User: The target is an HTH hxlR-type domain-containing protein from Lactobacillaceae, and the binder is an antibody Fv. What is the site like?

Target: MYENEFDATMQLIRGKWKIRLIYELDSNPHSRFNNLQRNLKTITHKILAEQIQQMIDDNLVERHDFHEQPLHVEYNLTKKGKSLVPVVDVICDWGLENIDHLKLRETLCN

Starting design: VH: EVQLVESGGGLVQPKGSLKLSCAASGFDFSESKMNWVRQAPGKGLEWVARISTLLNGAVTYYADSVKDRFTISRDDSQSMLYLQMNNLKTEDTAMYYCVRGKFNYWGQGTSVTVSS VL: DIQMTQSPASLSASVGETVTITCRASGNIINGLAWFQQKQGKSPQLLVYNANSFKDGVPSRFSGSGSGTQYSLKINSLQPEDFGSYYCQHHLKPPFTFGGGTKLEIK

A model of the two together, with the target as the first chain:
């Protein structure tokens, strides 16, 4: 039970990695785990696995196992996860407009 | 499979007009910002225009070289991106690419030649 | 507006060599840089975004580096399929300008 729509939405996307994962999977659909980890740069394997599982449980990410040798697993946003991309874009646009770019170590918006 | 298919290119005289179309499939078009990028024969890439999603206000951005002459627009019900090109100049001669917002998917392009 | 200066304009190398292409921005783009590959007669393809994040399927011999105004794309152990034109582009904010390109030719 959530207190309101802001609380519910924030619990789905809060933290260091959830918004970045939404944006990354939109940029790079059908991604393998190791490419996601590489592209997020500083995330550990354990943390990435935990974040992905939480997002699967929240119906934001889907996992597709091709049942091949060697192992072939891909990750995508679900329909629900994809519907958050415009929301993340607004956050991104607001940040670029209102935050001095020189105070950012990097831009992820594109 | 993501597909972007441009059409509407051709030969046109200077000061003429042309409307390019891009049919999108294989993704939810309404959730993507979109771009046009062009490439003159034998030259490099030039970003032309961007349009945001309708949810985000369909905000448009243009390169200075085309501002006030070109209009980018979208029709989400038909999954179509458009570029209305007016007052065309010979320097507008290029291959025009429809490009998904993060530059991650490109169409095959449609050729525009502006020549008298 | 941020201009992108790319060098070299042309580069010849043999299979197995390591090559580096550089891109300079006229202002700090804070890692908002992409690299594209275009094979002759084909559309450009995204390789790298955010300076060193990669499209899925890009071979590990490609690496991106740099910060601020100076960026590089390095291709280790060059393969025949790597030749073509390469473009950098900043994606900080509109206009999203491209570098002038580098034509990579197999010797």
């Amino acid at each position: 039970m959530y207190e309101n729509e802001f609380d519910a939405t924030m619990q789905l996307i809060r933290g260091k990695w959830k918004i970045r994962l939404i944006y990354e999977l939109d940029s790079n659909p059908h991604s393998r785990f190791n490419n996601l980890q590489r592209n997020l740069k500083t995330i550990t394997h354990k943390i990435l696995a935990e974040q992905i599982q939480q997002m699967i449980d929240d119906n934001l990410v889907e996992r597709h196992d091709f049942h091949e040798q060697p192992l072939h697993v891909e990750y995508n946003l679900t329909k629900k996860g994809k519907s958050l991309v415009p929301v993340v874009d607004v956050i991104c646009d607001w940040g670029l407009e209102n935050i001095d770019h020189l105070k950012l170590r990097e831009t992820l918006c594109n | 499979e993501v597909q972007l298919v441009e059409s509407g290119g051709g030969l046109v005289q200077p000061k003429g007009s042309l409307k390019l179309s891009c049919a999108a499939s294989g993704f939810d078009f309404s959730e993507s910002k979109m771009n046009w990028v062009r490439q003159a024969p034998g030259k490099g890439l030039e970003w032309v225009a961007r349009i945001s999603t309708l949810l985000n206000g369909a905000v448009t951005y243009y390169a200075d070289s085309v501002k006030d002459r070109f209009t980018i627009s979208r029709d989400d019900s038909q999954s179509m991106l458009y570029l209305q090109m007016n007052n065309l100049k010979t320097e507008d001669t290029a291959m025009y690419y429809c490009v998904r917002g993060k530059f991650n998917y490109w169409g095959q392009g449609t050729s525009v030649t502006v020549s008298s | 507006d941020i201009q992108m200066t790319q060098s070299p304009a042309s580069l010849s190398a043999s299979v197995g060599e390591t090559v580096t292409i550089t891109c300079r921005a006229s202002g700090n783009i804070i890692n908002g840089l992409a690299w594209f590959q275009q094979k002759q007669g084909k559309s450009p393809q995204l390789l790298v975004y955010n300076a060193n994040s990669f499209k899925d399927g890009v071979p590990s011999r490609f690496s991106g580096s740099g910060s601020g105004t100076q960026y590089s794309l390095k291709i280790n152990s060059l393969q025949p399929e790597d030749f073509g034109s390469y473009y950098c582009q900043h994606h900080l904010k509109p206009p999203f300008t491209f570098g002038g390109g580098t034509k990579l030719e197999i010797k």

Model: It spans helices and loops, including target Y23 to K41, a helical stretch from K79 to L96, and the tail ending at N110. Numbering is sequential along each chain, without an antibody scheme. All structures and outcomes here are computed, so real binding may differ.

User: What does VL K55M do in the first round?

Model: It gives a predicted gain and is kept. In CDR-L2, lysine only grazes target S27, N28 and N35, whereas methionine rests against N28. An uncharged side chain probably fits better here.

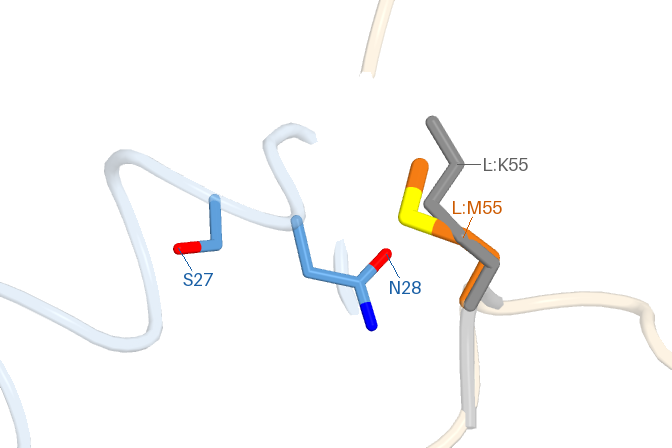
VL K55M beside target S27 and N28, with the old side chain gray, the new one orange and the target blue. Throughout, dashed lines are the polar contacts of just the one model drawn; the description keeps to bonds found in a majority of the models.

User: And VH D28V with VL I30D+F54E?

Model: The modelled interface deteriorates sharply against the best design so far. Valine forfeits the salt bridge to target K82, and glutamate loses the ring's contact with target R38. VL D30 hydrogen-bonds to target H101 and T107 but leaves L104. Any of these could contribute.

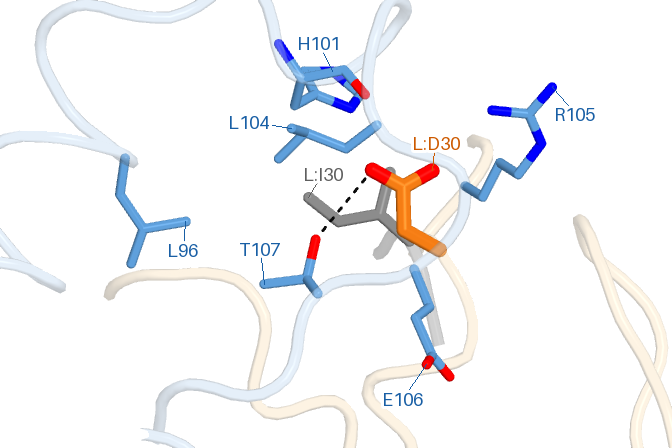
VL I30D among target H101, L104, E106 and T107.

User: What about VH E31D+R50T?

Model: The prediction is essentially level, so neither is kept. Aspartate still meets target K82 and S83 and adds P86, while threonine in CDR-H2 loses arginine's hydrogen bond to the target N110 backbone.

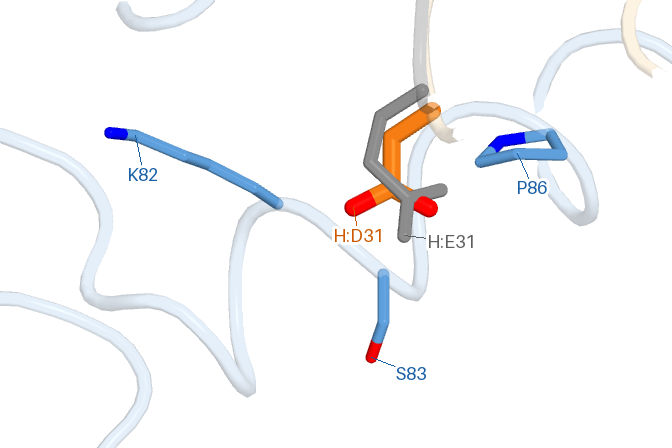
VH E31D near target K82, S83 and P86.

User: How does VL S53H+F54N fare?

Model: It makes little predicted difference and is set aside. Histidine trades a hydrogen bond to target K41 for one to E24. Asparagine loses target R38 but retains the backbone bonds to N28, N35 and N39, which need no ring.

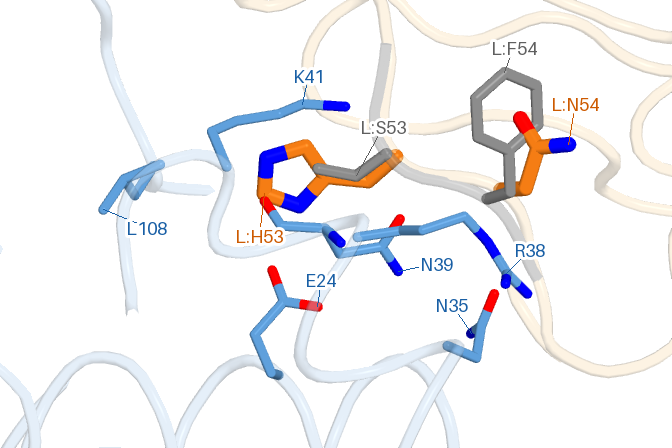
VL S53H+F54N with target E24, R38, N39 and K41.

User: What happens with VL Y49R?

Model: The modelled interaction gets weaker. This framework tyrosine hydrogen-bonds to target E24, N28 and N39. Arginine forms a salt bridge with E24, which apparently cannot replace that network.

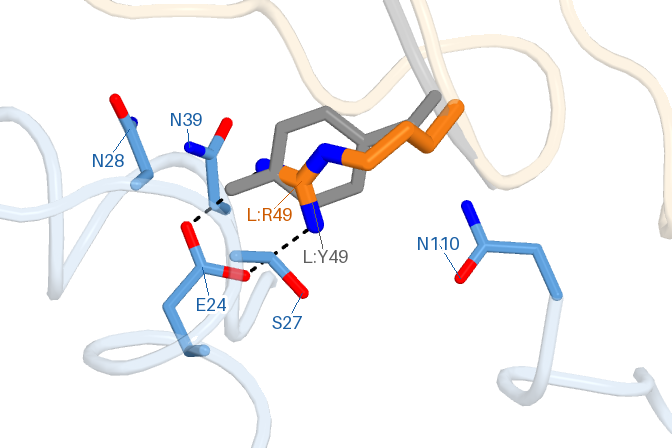
VL Y49R facing target E24, S27, N28 and N39.

User: And VL I30L+M55K+H91L?

Model: That brings a large predicted loss. VL L30 preserves isoleucine's contacts, but lysine undoes the earlier gain at target N28, and L91 in CDR-L3 loses histidine's hydrogen bond to the target C109 backbone. The latter mutations seem the likelier causes.

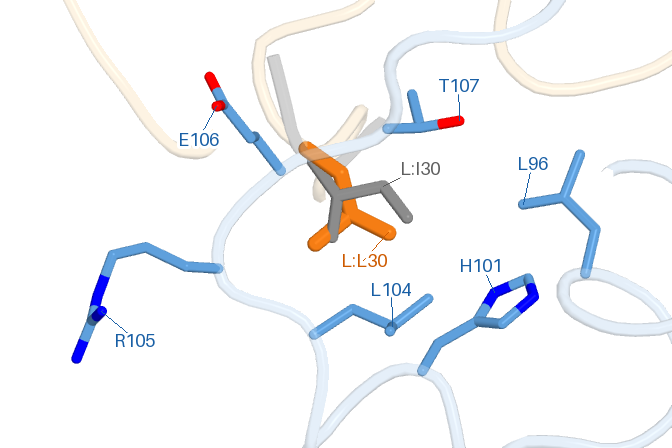
VL I30L beside target H101, L104, E106 and T107.

User: What about VH K33R with VL F54Y?

Model: The pair comes out ahead in the prediction and joins VL M55 in the best design so far. In CDR-H1, arginine keeps lysine's salt bridge to target D89, and its broad charged group also reaches D93. Tyrosine lies against target R38 as phenylalanine does. The contacts point to arginine, though neither mutation is isolated.

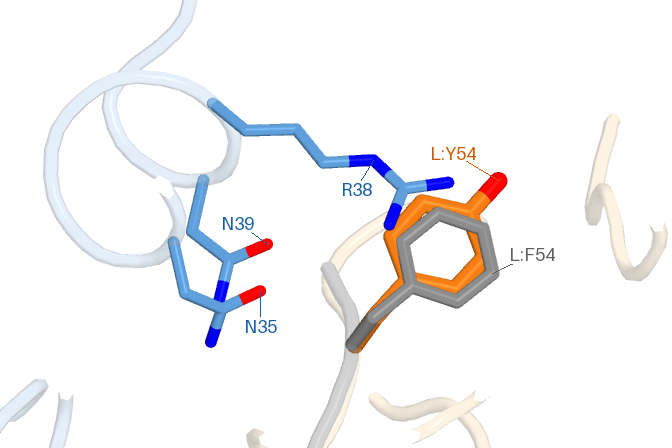
VL F54Y alongside target N35, R38 and N39.

User: How about VH D28E+E31L+G57L?

Model: The modelled interface holds steady, and none is carried forward. Glutamate keeps the salt bridge to target K82 but not K79. Leucine at VH 31 covers the same target K82, S83 and P86, while VH 57 makes no lasting contact either way.

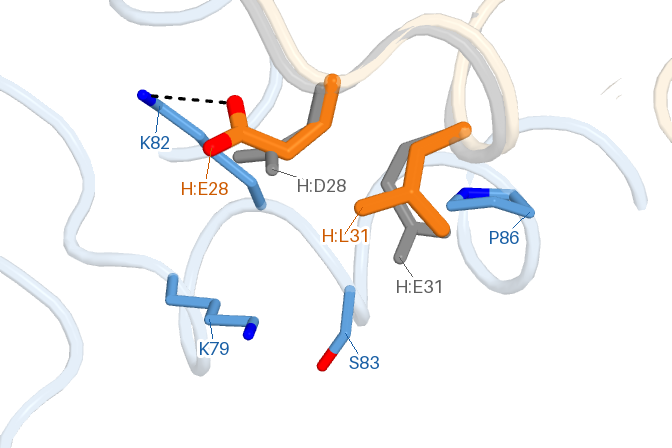
VH D28E+E31L near target K79, K82, S83 and P86.

User: And VH D28E+E31F with VL I30L?

Model: The modelled interface improves, and all are kept. VH E28 touches target K79 and K82 without aspartate's salt bridges, and VL L30 retains the tail contacts. VH F31 takes over target K82, S83 and P86. A ring may suit the proline and the lysine's hydrocarbon stem, but the credit cannot be separated.

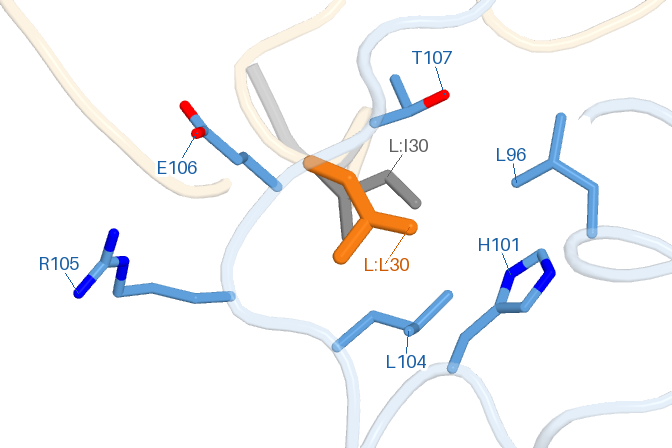
VL I30L with target H101, L104, E106 and T107.

User: What does VH R33K with VL G32S do?

Model: The prediction hardly moves, so both are left out. Lysine gives up target D93, while serine in CDR-L1 hydrogen-bonds to target T107, which glycine only brushes. The effects may cancel, or both may be small.

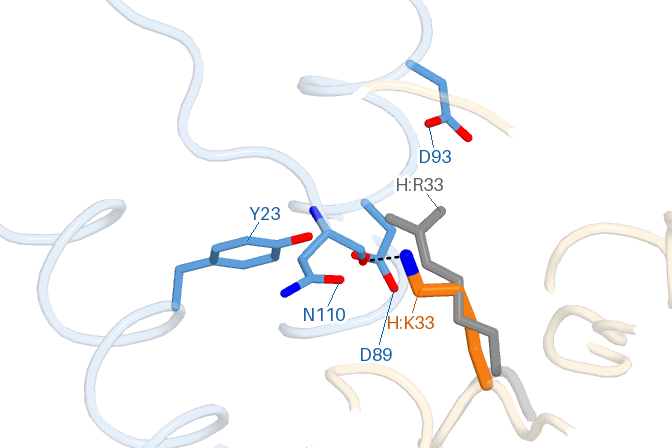
VH R33K near target Y23, D89, D93 and N110.

User: And VH Y105L?

Model: The modelled interaction is about as strong, and tyrosine stays. Leucine loses this CDR-H3 position's contact with target P29, suggesting that it contributes little.

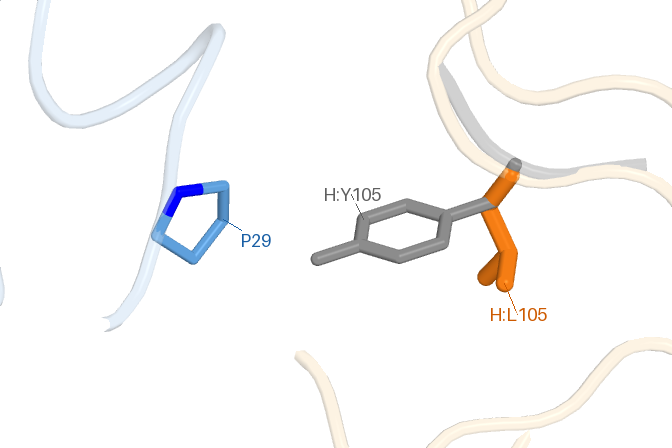
VH Y105L beside target P29.

User: What comes of VH G101L with VL N50D?

Model: It comes out far behind in the prediction. Aspartate engages target K41 and L108 more than asparagine does, and leucine, like glycine, scarcely meets the target. Elsewhere, VH contacts with target K82, P86 and D89 are lost. Added bulk in CDR-H3 might shift VH, but the local contacts do not explain the result.

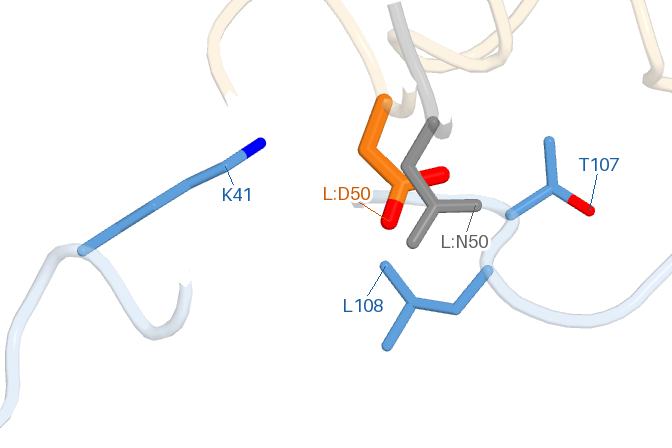
VL N50D near target K41, T107 and L108.

User: How does VH R33H with VL S53D do?

Model: It is a predicted loss. Histidine hydrogen-bonds to target D89, without arginine's salt bridges to D89 and D93. Aspartate stays against target N39 and pairs with K41, but sits near the negative E24. Poorer charge matching at either position is plausible.

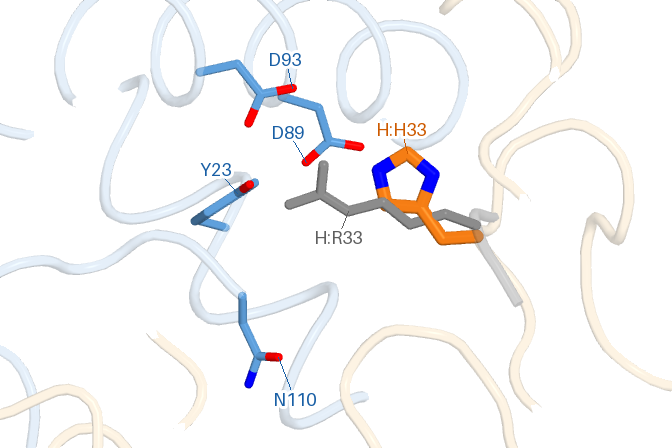
VH R33H with target Y23, D89, D93 and N110.

User: What about VL D56R?

Model: The prediction is a tie, so aspartate remains. Arginine exchanges contacts with target R32 and N35 for H30 and a salt bridge to E74, keeping the backbone bond to N28. Either charge apparently finds partners here.

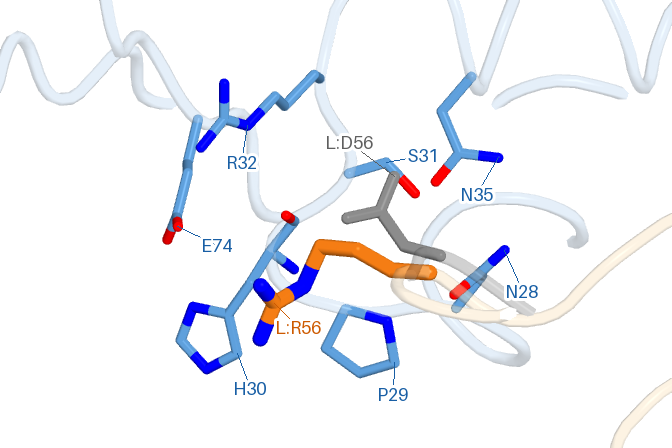
VL D56R among target N28, H30, R32, N35 and E74.

User: And VL M55E+D56Y?

Model: The modelled interaction weakens. Glutamate only skims target N28, where methionine sits closely, and tyrosine leans on target R32 but leaves N35. This fits a dislike of charge at VL 55, although tyrosine may share the blame.

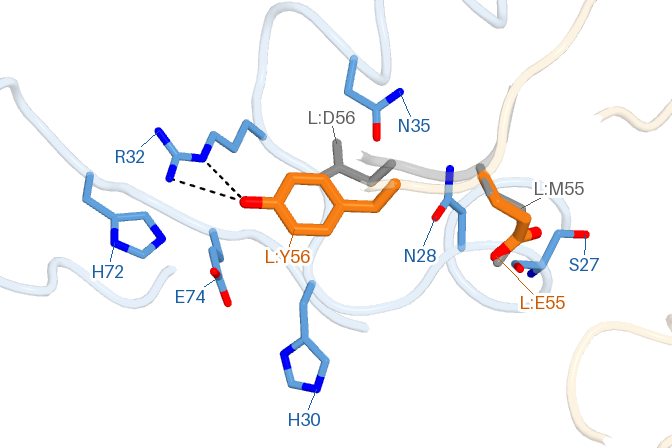
VL M55E+D56Y near target S27, N28, R32 and N35.

User: What happens with VH F31H and VL D56H?

Model: The pair falls behind in the prediction. VH H31 still touches target S83 and P86, but swaps close contact with K82 for a hydrogen bond to its backbone, and VH E28 loses target K79 and K82. VL H56 loses target R32 and N35. Either mutation could be responsible.

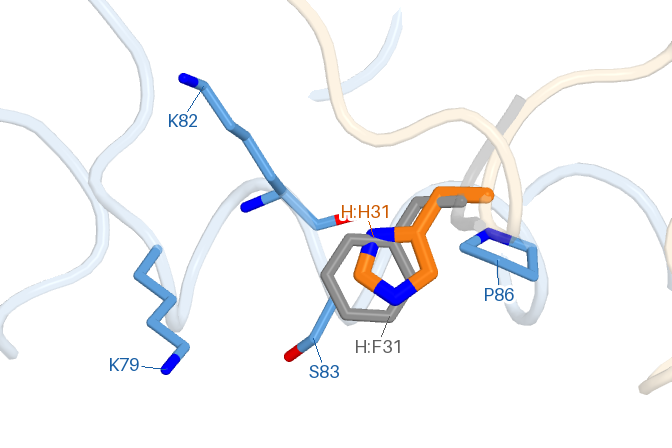
VH F31H beside target K79, K82, S83 and P86.

User: Which design is best overall?

Model: The one carrying VH D28E+E31F+K33R and VL I30L+F54Y+K55M, a large predicted gain over the start with a confidently modelled interface.

Final design: VH: EVQLVESGGGLVQPKGSLKLSCAASGFEFSFSRMNWVRQAPGKGLEWVARISTLLNGAVTYYADSVKDRFTISRDDSQSMLYLQMNNLKTEDTAMYYCVRGKFNYWGQGTSVTVSS VL: DIQMTQSPASLSASVGETVTITCRASGNILNGLAWFQQKQGKSPQLLVYNANSYMDGVPSRFSGSGSGTQYSLKINSLQPEDFGSYYCQHHLKPPFTFGGGTKLEIK

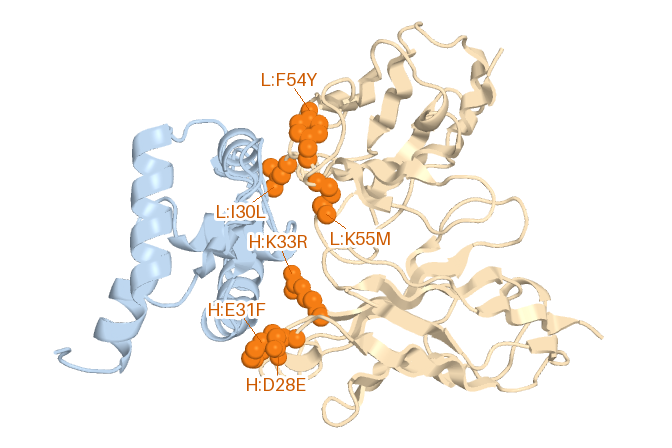
The whole final complex, target pale blue and binder pale orange, with side chains that differ from the start as orange spheres.

User: What does this target want from a binder?

Model: The predictions favor positive side chains at its aspartates: VH R33 at target D89 and D93, with lysine apparently tolerated, and the unvaried VH R100 and K102 at target D26. The clearest preferences are methionine at VL 55 against target N28 and a hydrogen-bonding tyrosine at VL 49.

Less certainly, since these come from combined mutations, they favor a nonpolar ring at VH 31 by target P86, an aromatic at VL 54 by target R38, an aliphatic side chain at VL 30 along the tail, and histidine at VL 91 bonding to the target C109 backbone.

They disfavor charge at VL 55 and arginine at VL 49, and possibly bulk at VH 101, histidine at VH 33 and an acid beside target E24. A new salt bridge is no assurance of a predicted gain when it costs existing hydrogen bonds.